Student: The target is a carboxymuconolactone decarboxylase family protein, and its site combines helices with neighbouring loops. The binder is an antibody Fv.

Target sequence: MAPNEQAQKNHDELFPNHVSTVAVTDPELIEIFDNFAFDELLRTTKLDIRTRLMVQLAAIIACQAVREYRAMLGAALNVGVTPIEAKEILYHAVPYVGIARAYDFIQATNEVMMERGIEIPLPA

Starting binder: VH: QVQLVQSGAEVKKPGASVKVSCKASGYTSTFRSIHWVRQAPGQGLEWMGYIYIGFGITKYNEKFKGKATMTSDTSASTAYMELSSLRSDDTAVYYCARNAPDGQAFGYWGQGTTVTVSS VL: DIVMTQSPSTLSASVGDRVTITCKASQSVFRLLAWYQQKPGKAPKLLISDATTLQSGVPSRFSGSGSGTEFTLTISSLQPDDFATYFCQQYFNLPTTFGQGTKLEIK

Computed backbone of the complex, before any changes:
Amino acid sequence: MAPNEQAQKNHDELFPNHVSTVAVTDPELIEIFDNFAFDELLRTTKLDIRTRLMVQLAAIIACQAVREYRAMLGAALNVGVTPIEAKEILYHAVPYVGIARAYDFIQATNEVMMERGIEIPLPA
Amino acid sequence: QVQLVQSGAEVKKPGASVKVSCKASGYTSTFRSIHWVRQAPGQGLEWMGYIYIGFGITKYNEKFKGKATMTSDTSASTAYMELSSLRSDDTAVYYCARNAPDGQAFGYWGQGTTVTVSS
Amino acid sequence: DIVMTQSPSTLSASVGDRVTITCKASQSVFRLLAWYQQKPGKAPKLLISDATTLQSGVPSRFSGSGSGTEFTLTISSLQPDDFATYFCQQYFNLPTTFGQGTKLEIK
Repeated sequence: MAPNEQAQKNHDELFPNHVSTVAVTDPELIEIFDNFAFDELLRTTKLDIRTRLMVQLAAIIACQAVREYRAMLGAALNVGVTPIEAKEILYHAVPYVGIARAYDFIQATNEVMMERGIEIPLPA
Repeated sequence: QVQLVQSGAEVKKPGASVKVSCKASGYTSTFRSIHWVRQAPGQGLEWMGYIYIGFGITKYNEKFKGKATMTSDTSASTAYMELSSLRSDDTAVYYCARNAPDGQAFGYWGQGTTVTVSS
Repeated sequence: DIVMTQSPSTLSASVGDRVTITCKASQSVFRLLAWYQQKPGKAPKLLISDATTLQSGVPSRFSGSGSGTEFTLTISSLQPDDFATYFCQQYFNLPTTFGQGTKLEIK
């Protein structure tokens, strides 16, 4: 059981060569979710892919889903969200999630950017 | 205005070492990634690695591991690259480069340092 | 390593011509591709980042297009200053890699 062709195409544009363990272990859930998230929801969207990923990053930070954040940050950088924009999304989430909840995301952000050789400010 | 100023041309014999410098100036940060790129005569560009000046964190292109050693002097905002056991095929122009503002591409380049290895 | 292949290797053209240079990646690099101009004895100059974003101070006759594995640099009306060598670069994966170059010569 697999997501439809359009959902697979849209997913793979963000996450090429991604092998999801959840798609193997929970195929019905992933089929339903991917058909919704990567096909049905996108059919009427007016947000371009860059803007949509910026909104999604903020939501993921609010949900405290750091594992998903790493993957989505990579996808955001791939589609043209800039390093400064990505950092500012995190910074503007801080008033609503608190600095204590932001620390794992600060670390994850710096790690993803350093893997790519992107210039970052490092702690003094 | 970000500027990268490199040390002058070097002529070396096989087996020697050379240390190329790249001084970063302009805006204030001492925690910048500096990339090194080489260009052999008449050839394309080849990325050698990067160093974060502030903490000396490095990553090397595996091809140049053991040949190149990247270091930095944080107080001088200067990155260094030492090439050891020089051979004639190390003859090239060596560039330092830095990301464009808010980008991943190389927006700032040093003027290049020509290293010539000949008997 | 991701191999970047440019075509053509050499391009002869006249002032006023529209020219295109292509760059093909051995795997998807998304939009993480830059174009550089290099004149003899000079460092490369960044023209376009993220496949399509024109850098400050670069003439509007330069444009980039493409995503994934195929990318194009276009110069809409060649000027004398445009005769140079052009390189593409992917920065999706380290090591970041460059195309072999396209030399644009006056006809």

How should I read the variants?

Tutor: Structures and binding outcomes alike are computational predictions, with nothing measured. H: and L: mark the binder's heavy and light chains, and target residues have no prefix. Numbering is sequential along each chain. Each variant is built on and compared with the reference, the best design so far.

Student: What happens with H:arginine 98 to glycine and H:aspartate 102 to threonine?

Tutor: The modelled interface deteriorates sharply. In CDR-H3, H:Arg98 forms a salt bridge with Glu119, while H:Asp102 hydrogen-bonds to Thr82 and the Ile84 backbone. The variant removes both charged groups and cannot be placed reliably, so either loss may be responsible.

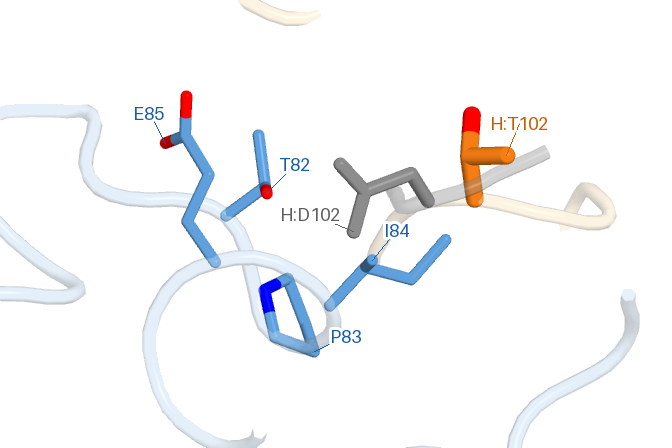
H:aspartate 102 to threonine near Thr82 and Ile84, with the old side chain gray, the new one orange and target residues blue. The close-ups each come from a single predicted structure, whose polar contacts are dashed; a bond that most other predictions lack is treated as absent in the text.

Student: And H:serine 29 to isoleucine with H:serine 33 to methionine, in CDR-H1?

Tutor: This pair is expected to enhance affinity and becomes the reference. H:Ser33 hydrogen-bonds to the Gly117 backbone, whereas H:Met33 lies across Gly117, Ile118 and Glu119, bonding to Glu119 through its own backbone. Neither residue at H:29 makes lasting contact, so methionine's reach is the likelier explanation, though the pairing leaves that open.

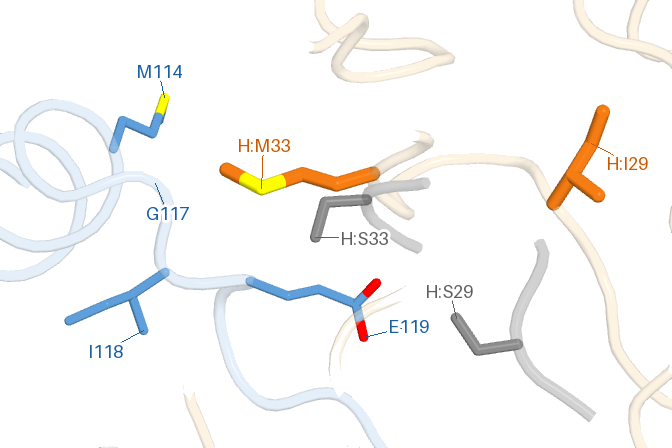
H:serine 33 to methionine and H:serine 29 to isoleucine, with Gly117 to Glu119.

Student: What about H:tyrosine 52 to lysine, H:asparagine 99 to proline and L:arginine 31 to leucine?

Tutor: They are expected to reduce affinity greatly, and no dependable pose emerges. In CDR-H2, H:Tyr52 rests against Met114, Glu119 and Ile120. H:Asn99 bonds to the Gly117 backbone, while L:Arg31 only grazes Asn78. Losing the ring or constraining CDR-H3 with proline could each spoil the fit.

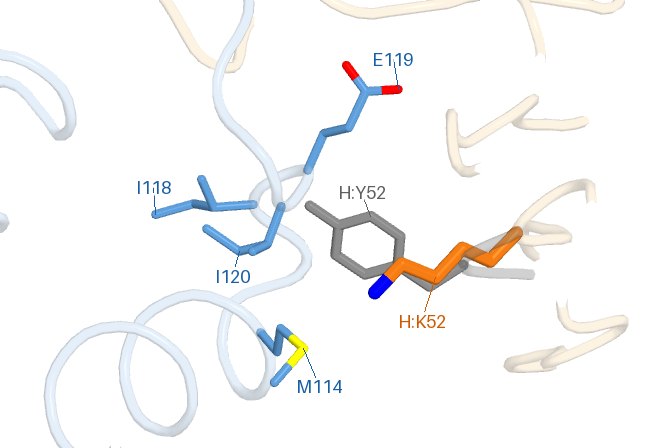
H:tyrosine 52 to lysine beside Met114, Glu119 and Ile120.

Student: How about H:phenylalanine 31 to tryptophan, H:methionine 33 to lysine and H:asparagine 99 to lysine?

Tutor: The modelled interface deteriorates badly, leaving the binder's position uncertain. H:Phe31 just brushes Leu122, but H:Met33 and H:Asn99 sit against the Gly117 to Glu119 stretch. Despite the nearby glutamate, burying two lysines there may be costly.

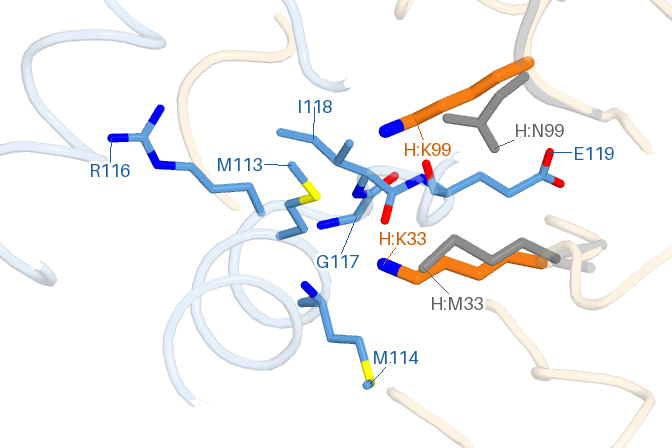
H:methionine 33 and H:asparagine 99 to lysine, overlaid on the reference pose near Gly117 and Glu119.

Student: What does H:phenylalanine 31 to serine do alone?

Tutor: It is expected to reduce affinity steeply, with no trustworthy pose. The ring's faint contact with Leu122 does not explain so large an effect. It may help shape CDR-H1.

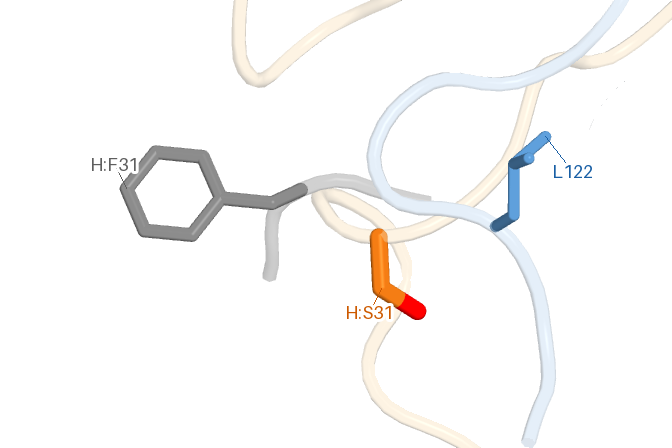
H:phenylalanine 31 to serine near Leu122.

Student: And H:aspartate 102 to tryptophan?

Tutor: The modelled interface deteriorates severely, and placement becomes unreliable. Aspartate's small carboxylate suits hydrogen bonding with Thr82 and the Ile84 backbone. A bulky indole cannot accept those bonds and probably crowds the spot.

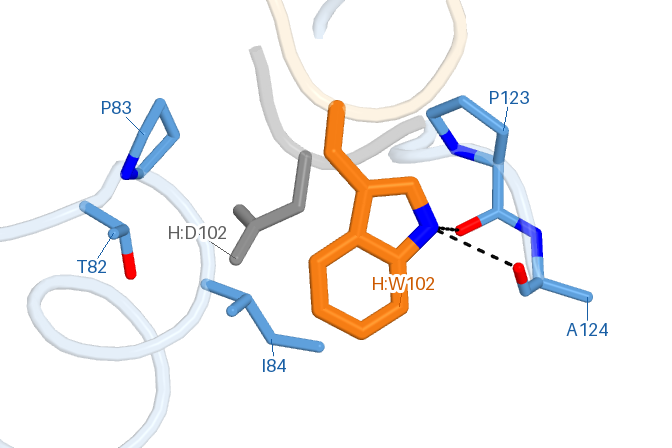
H:aspartate 102 to tryptophan beside Thr82, Pro83 and Ile84.

Student: What follows from H:phenylalanine 31 to arginine with H:phenylalanine 55 to arginine?

Tutor: Expected affinity is much reduced, without a credible pose. H:Phe31 hardly reaches Leu122 and H:Phe55 has no stable partner, so the contacts offer little explanation. As with serine, losing the H:31 ring may matter.

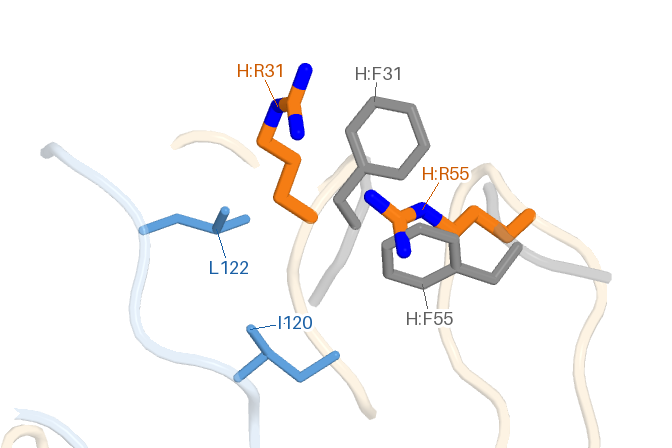
H:phenylalanines 31 and 55 to arginine, overlaid on the reference pose near Ile120 and Leu122.

Student: What about H:methionine 33 to arginine, H:glutamine 104 to methionine and L:leucine 32 to aspartate?

Tutor: Here the modelled interface deteriorates markedly, and the arrangement is unresolved. H:Met33 and H:Gln104 both lean on Ile118, while L:Leu32 skims Leu77, Asn78 and Arg116. Putting charges in place of two hydrophobic side chains plausibly disrupts this packing.

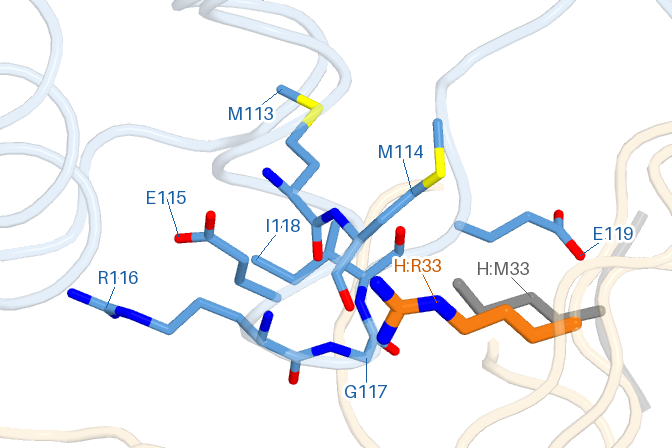
H:methionine 33 to arginine, overlaid on the reference pose near Met114 to Glu119.

Student: And L:phenylalanine 30 to valine, in CDR-L1?

Tutor: The modelled interface improves, making this the reference. Valine keeps the ring's contacts with Pro16 and Asn78 but gives up Glu13. Meanwhile L:Gln27 reaches Asn17, L:Ser28 meets Pro16 and H:His35 meets Gly117. The smaller side chain seems to let the loop settle closer.

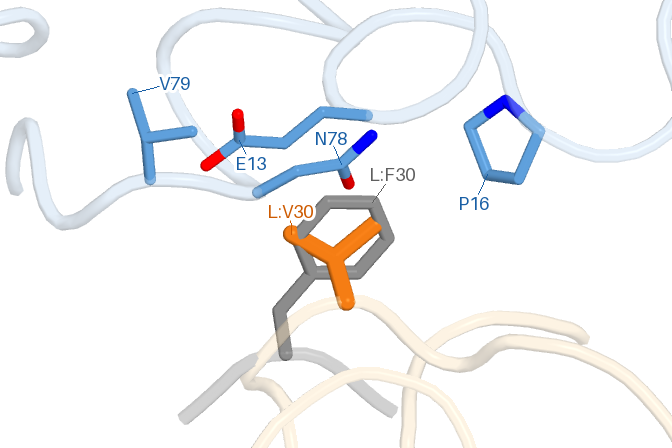
L:phenylalanine 30 to valine among Glu13, Pro16 and Asn78.

Student: How do H:tyrosine 50 to lysine, L:arginine 31 to aspartate and L:phenylalanine 92 to methionine fare?

Tutor: Together they are expected to reduce affinity drastically, with no reliable placement. In the reference, H:Tyr50 bonds to the Met114 backbone, L:Arg31 bonds to the Val79 backbone, and L:Phe92 covers Pro16 and Asn78. Two rings go and a charge reverses, so the cause cannot be isolated.

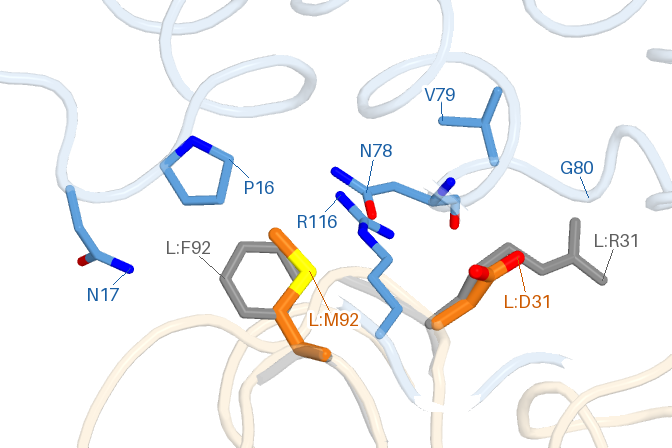
L:phenylalanine 92 to methionine and L:arginine 31 to aspartate, overlaid on the reference pose near Pro16, Asn78 and Val79.

Student: And H:histidine 35 to asparagine with L:phenylalanine 92 to leucine?

Tutor: Predicted affinity is essentially unchanged, so the reference stays. H:Asn35 loses histidine's contact with Gly117, and L:Leu92 keeps Pro16 but not Asn78. A new contact between H:Phe55 and Met114 may compensate.

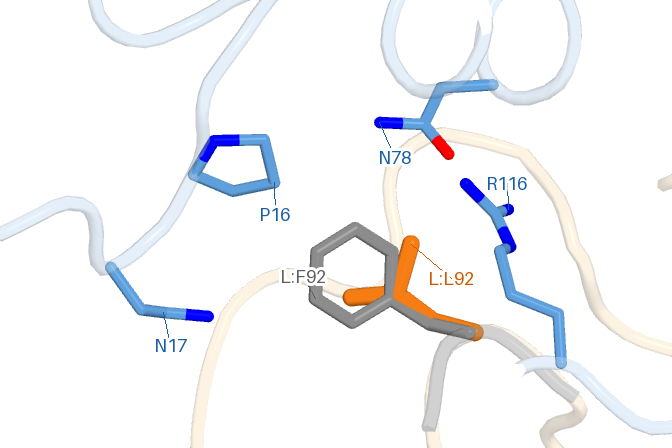
L:phenylalanine 92 to leucine near Pro16 and Asn78.

Student: What about H:arginine 32 to serine, L:tyrosine 91 to serine and L:threonine 96 to arginine?

Tutor: These are expected to enhance affinity, and all three enter the reference. H:Ser32 gives up arginine's salt bridge with Glu119 and its packing against Leu122. In CDR-L3, where neither old residue has a steady partner, L:Ser91 grazes Arg116 and L:Arg96 hydrogen-bonds to the backbones of Arg116 and Gly117. H:His35 also bonds to Gly117. A long donor reaching backbone carbonyls may outweigh the lost bridge, although the credit cannot be divided.

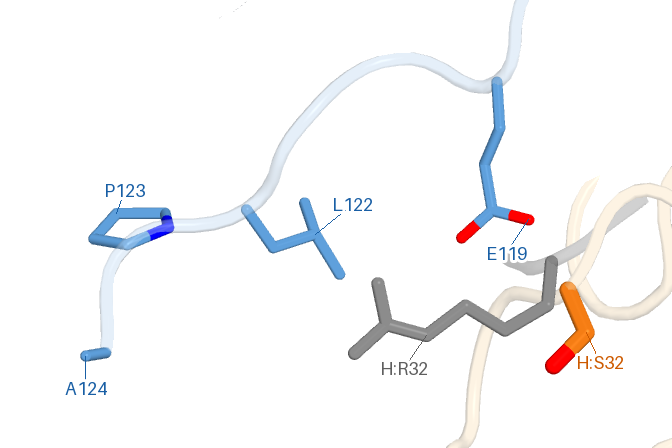
H:arginine 32 to serine near Glu119 and Leu122.

Student: What does H:serine 32 to tyrosine do?

Tutor: The modelled interface deteriorates substantially. Tyrosine presses against Glu119, which serine only brushes, but the salt bridge from H:Arg98 to Glu119 disappears, as does the bond from H:His35 to Gly117. The ring appears to displace more useful polar interactions.

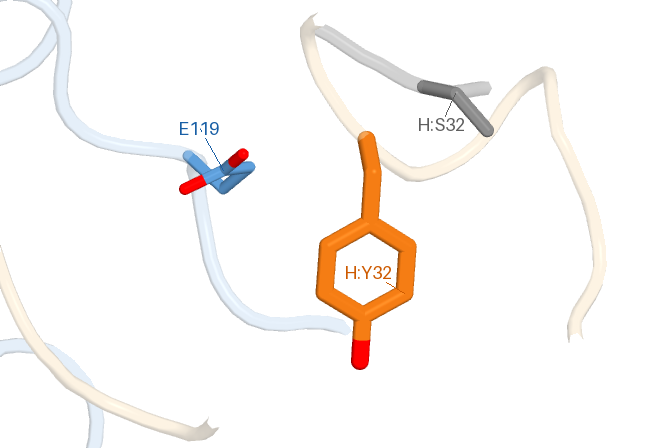
H:serine 32 to tyrosine beside Glu119.

Student: And H:asparagine 99 to glutamine, H:aspartate 102 to asparagine and L:leucine 32 to phenylalanine?

Tutor: A large reduction in affinity is expected. H:Gln99 gains a bond to the Gly117 backbone, and L:Phe32 meets Asn78 as leucine does. However, H:Asn102 loses Thr82 and Ile84, and H:His35 loses Gly117. Since asparagine resembles aspartate in shape, the charge may matter, though the other substitutions could contribute.

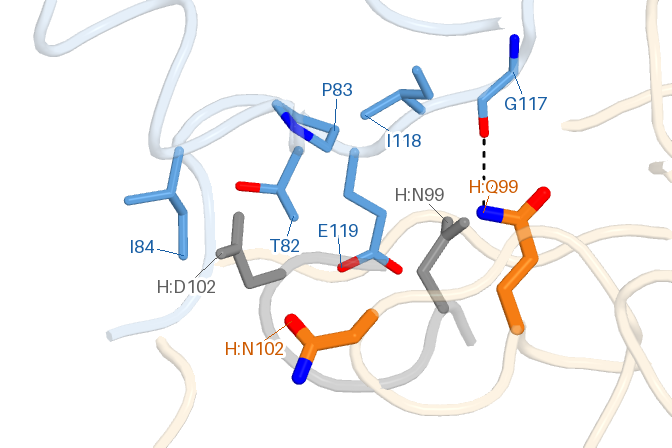
H:asparagine 99 to glutamine and H:aspartate 102 to asparagine, with Thr82, Ile84 and Gly117.

Student: What if H:serine 32 to tyrosine accompanies H:asparagine 99 to glutamine?

Tutor: The modelled interface deteriorates heavily, with no convincing pose. Both reference residues touch Glu119 only lightly, and larger ones may crowd it. Tyrosine alone is already damaging, and glutamine does not rescue it.

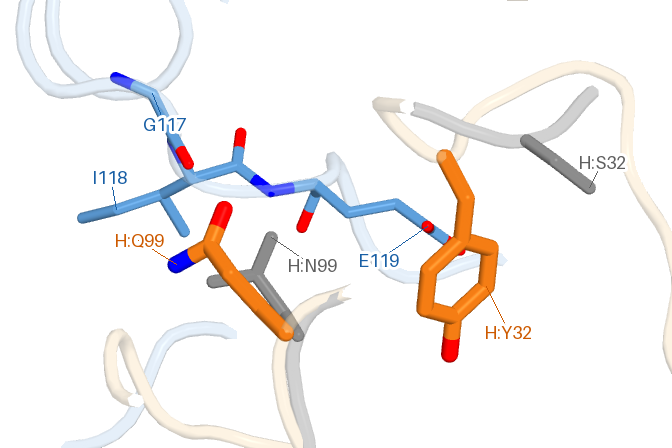
H:serine 32 to tyrosine and H:asparagine 99 to glutamine, overlaid on the reference pose near Gly117 to Glu119.

Student: How about H:methionine 33 to alanine, L:serine 91 to histidine and L:arginine 96 to tyrosine?

Tutor: This set is expected to reduce affinity strongly. H:Ala33 keeps only Gly117, losing Met114, Ile118 and Glu119. L:Tyr96 bonds to Arg116 but no longer Gly117, L:His91 finds no steady partner, and H:Tyr52 loses Ile120. Poorer coverage of this target loop is the probable cause.

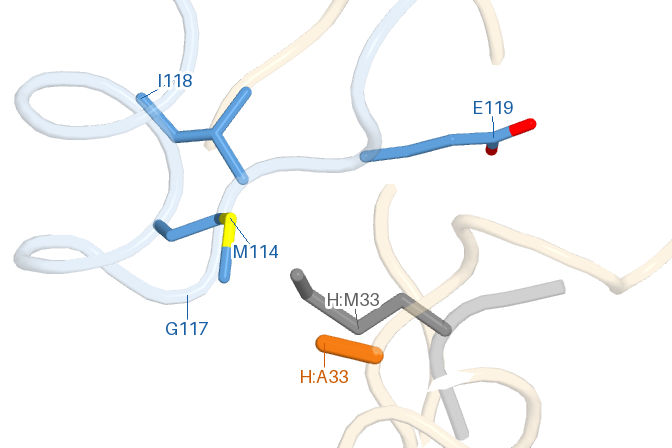
H:methionine 33 to alanine near Met114 and Gly117 to Glu119.

Student: And H:aspartate 102 to leucine?

Tutor: The modelled interface deteriorates greatly. Leucine merely grazes Thr82, and aspartate's hydrogen bonds to Thr82 and Ile84 are gone. Alongside the threonine, tryptophan and asparagine variants, this suggests a need for a compact, charged acceptor.

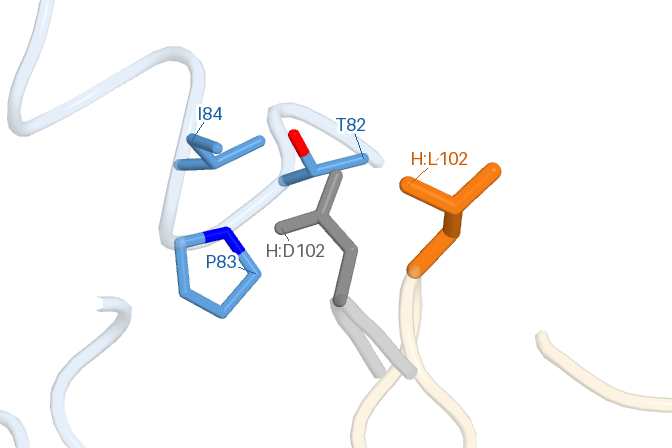
H:aspartate 102 to leucine beside Thr82 and Ile84.

Student: Which design ranks highest overall?

Tutor: The one carrying H:Ile29, H:Ser32, H:Met33, L:Val30, L:Ser91 and L:Arg96. Its modelled interface improves greatly on the start and is predicted with moderate confidence.

Its sequence: VH: QVQLVQSGAEVKKPGASVKVSCKASGYTITFSMIHWVRQAPGQGLEWMGYIYIGFGITKYNEKFKGKATMTSDTSASTAYMELSSLRSDDTAVYYCARNAPDGQAFGYWGQGTTVTVSS VL: DIVMTQSPSTLSASVGDRVTITCKASQSVVRLLAWYQQKPGKAPKLLISDATTLQSGVPSRFSGSGSGTEFTLTISSLQPDDFATYFCQQSFNLPRTFGQGTKLEIK

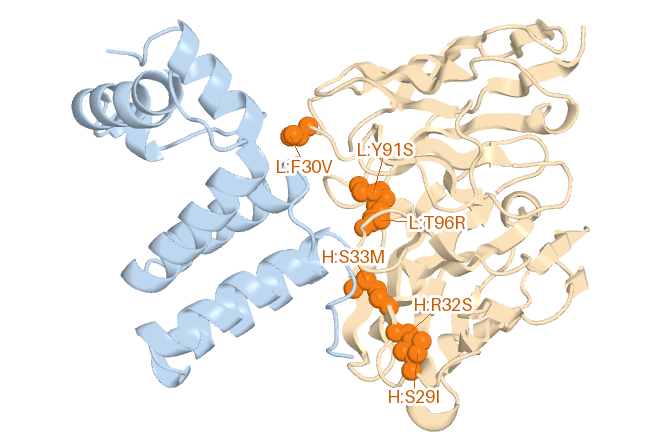
The final complex, with the target pale blue, the binder pale orange and side chains differing from the start as orange spheres.

Student: So what does this target want from a binder?

Tutor: The predictions favor gripping the stretch from Met114 to Ile120, largely by its backbone. That means a long hydrophobic side chain at H:33, tyrosines at H:50 and H:52, a far-reaching donor such as L:Arg96, and H:Arg98 paired with Glu119. They also favor aspartate at H:102 for Thr82 and Ile84, a small hydrophobic residue at L:30 against Pro16 and Asn78, and keeping H:Phe31 despite its modest contact. They disfavor tyrosine at H:32 and every replacement tried for H:Asp102. Less certainly, because the evidence comes from combined substitutions, they argue against positive charges at H:33, H:50 and H:52.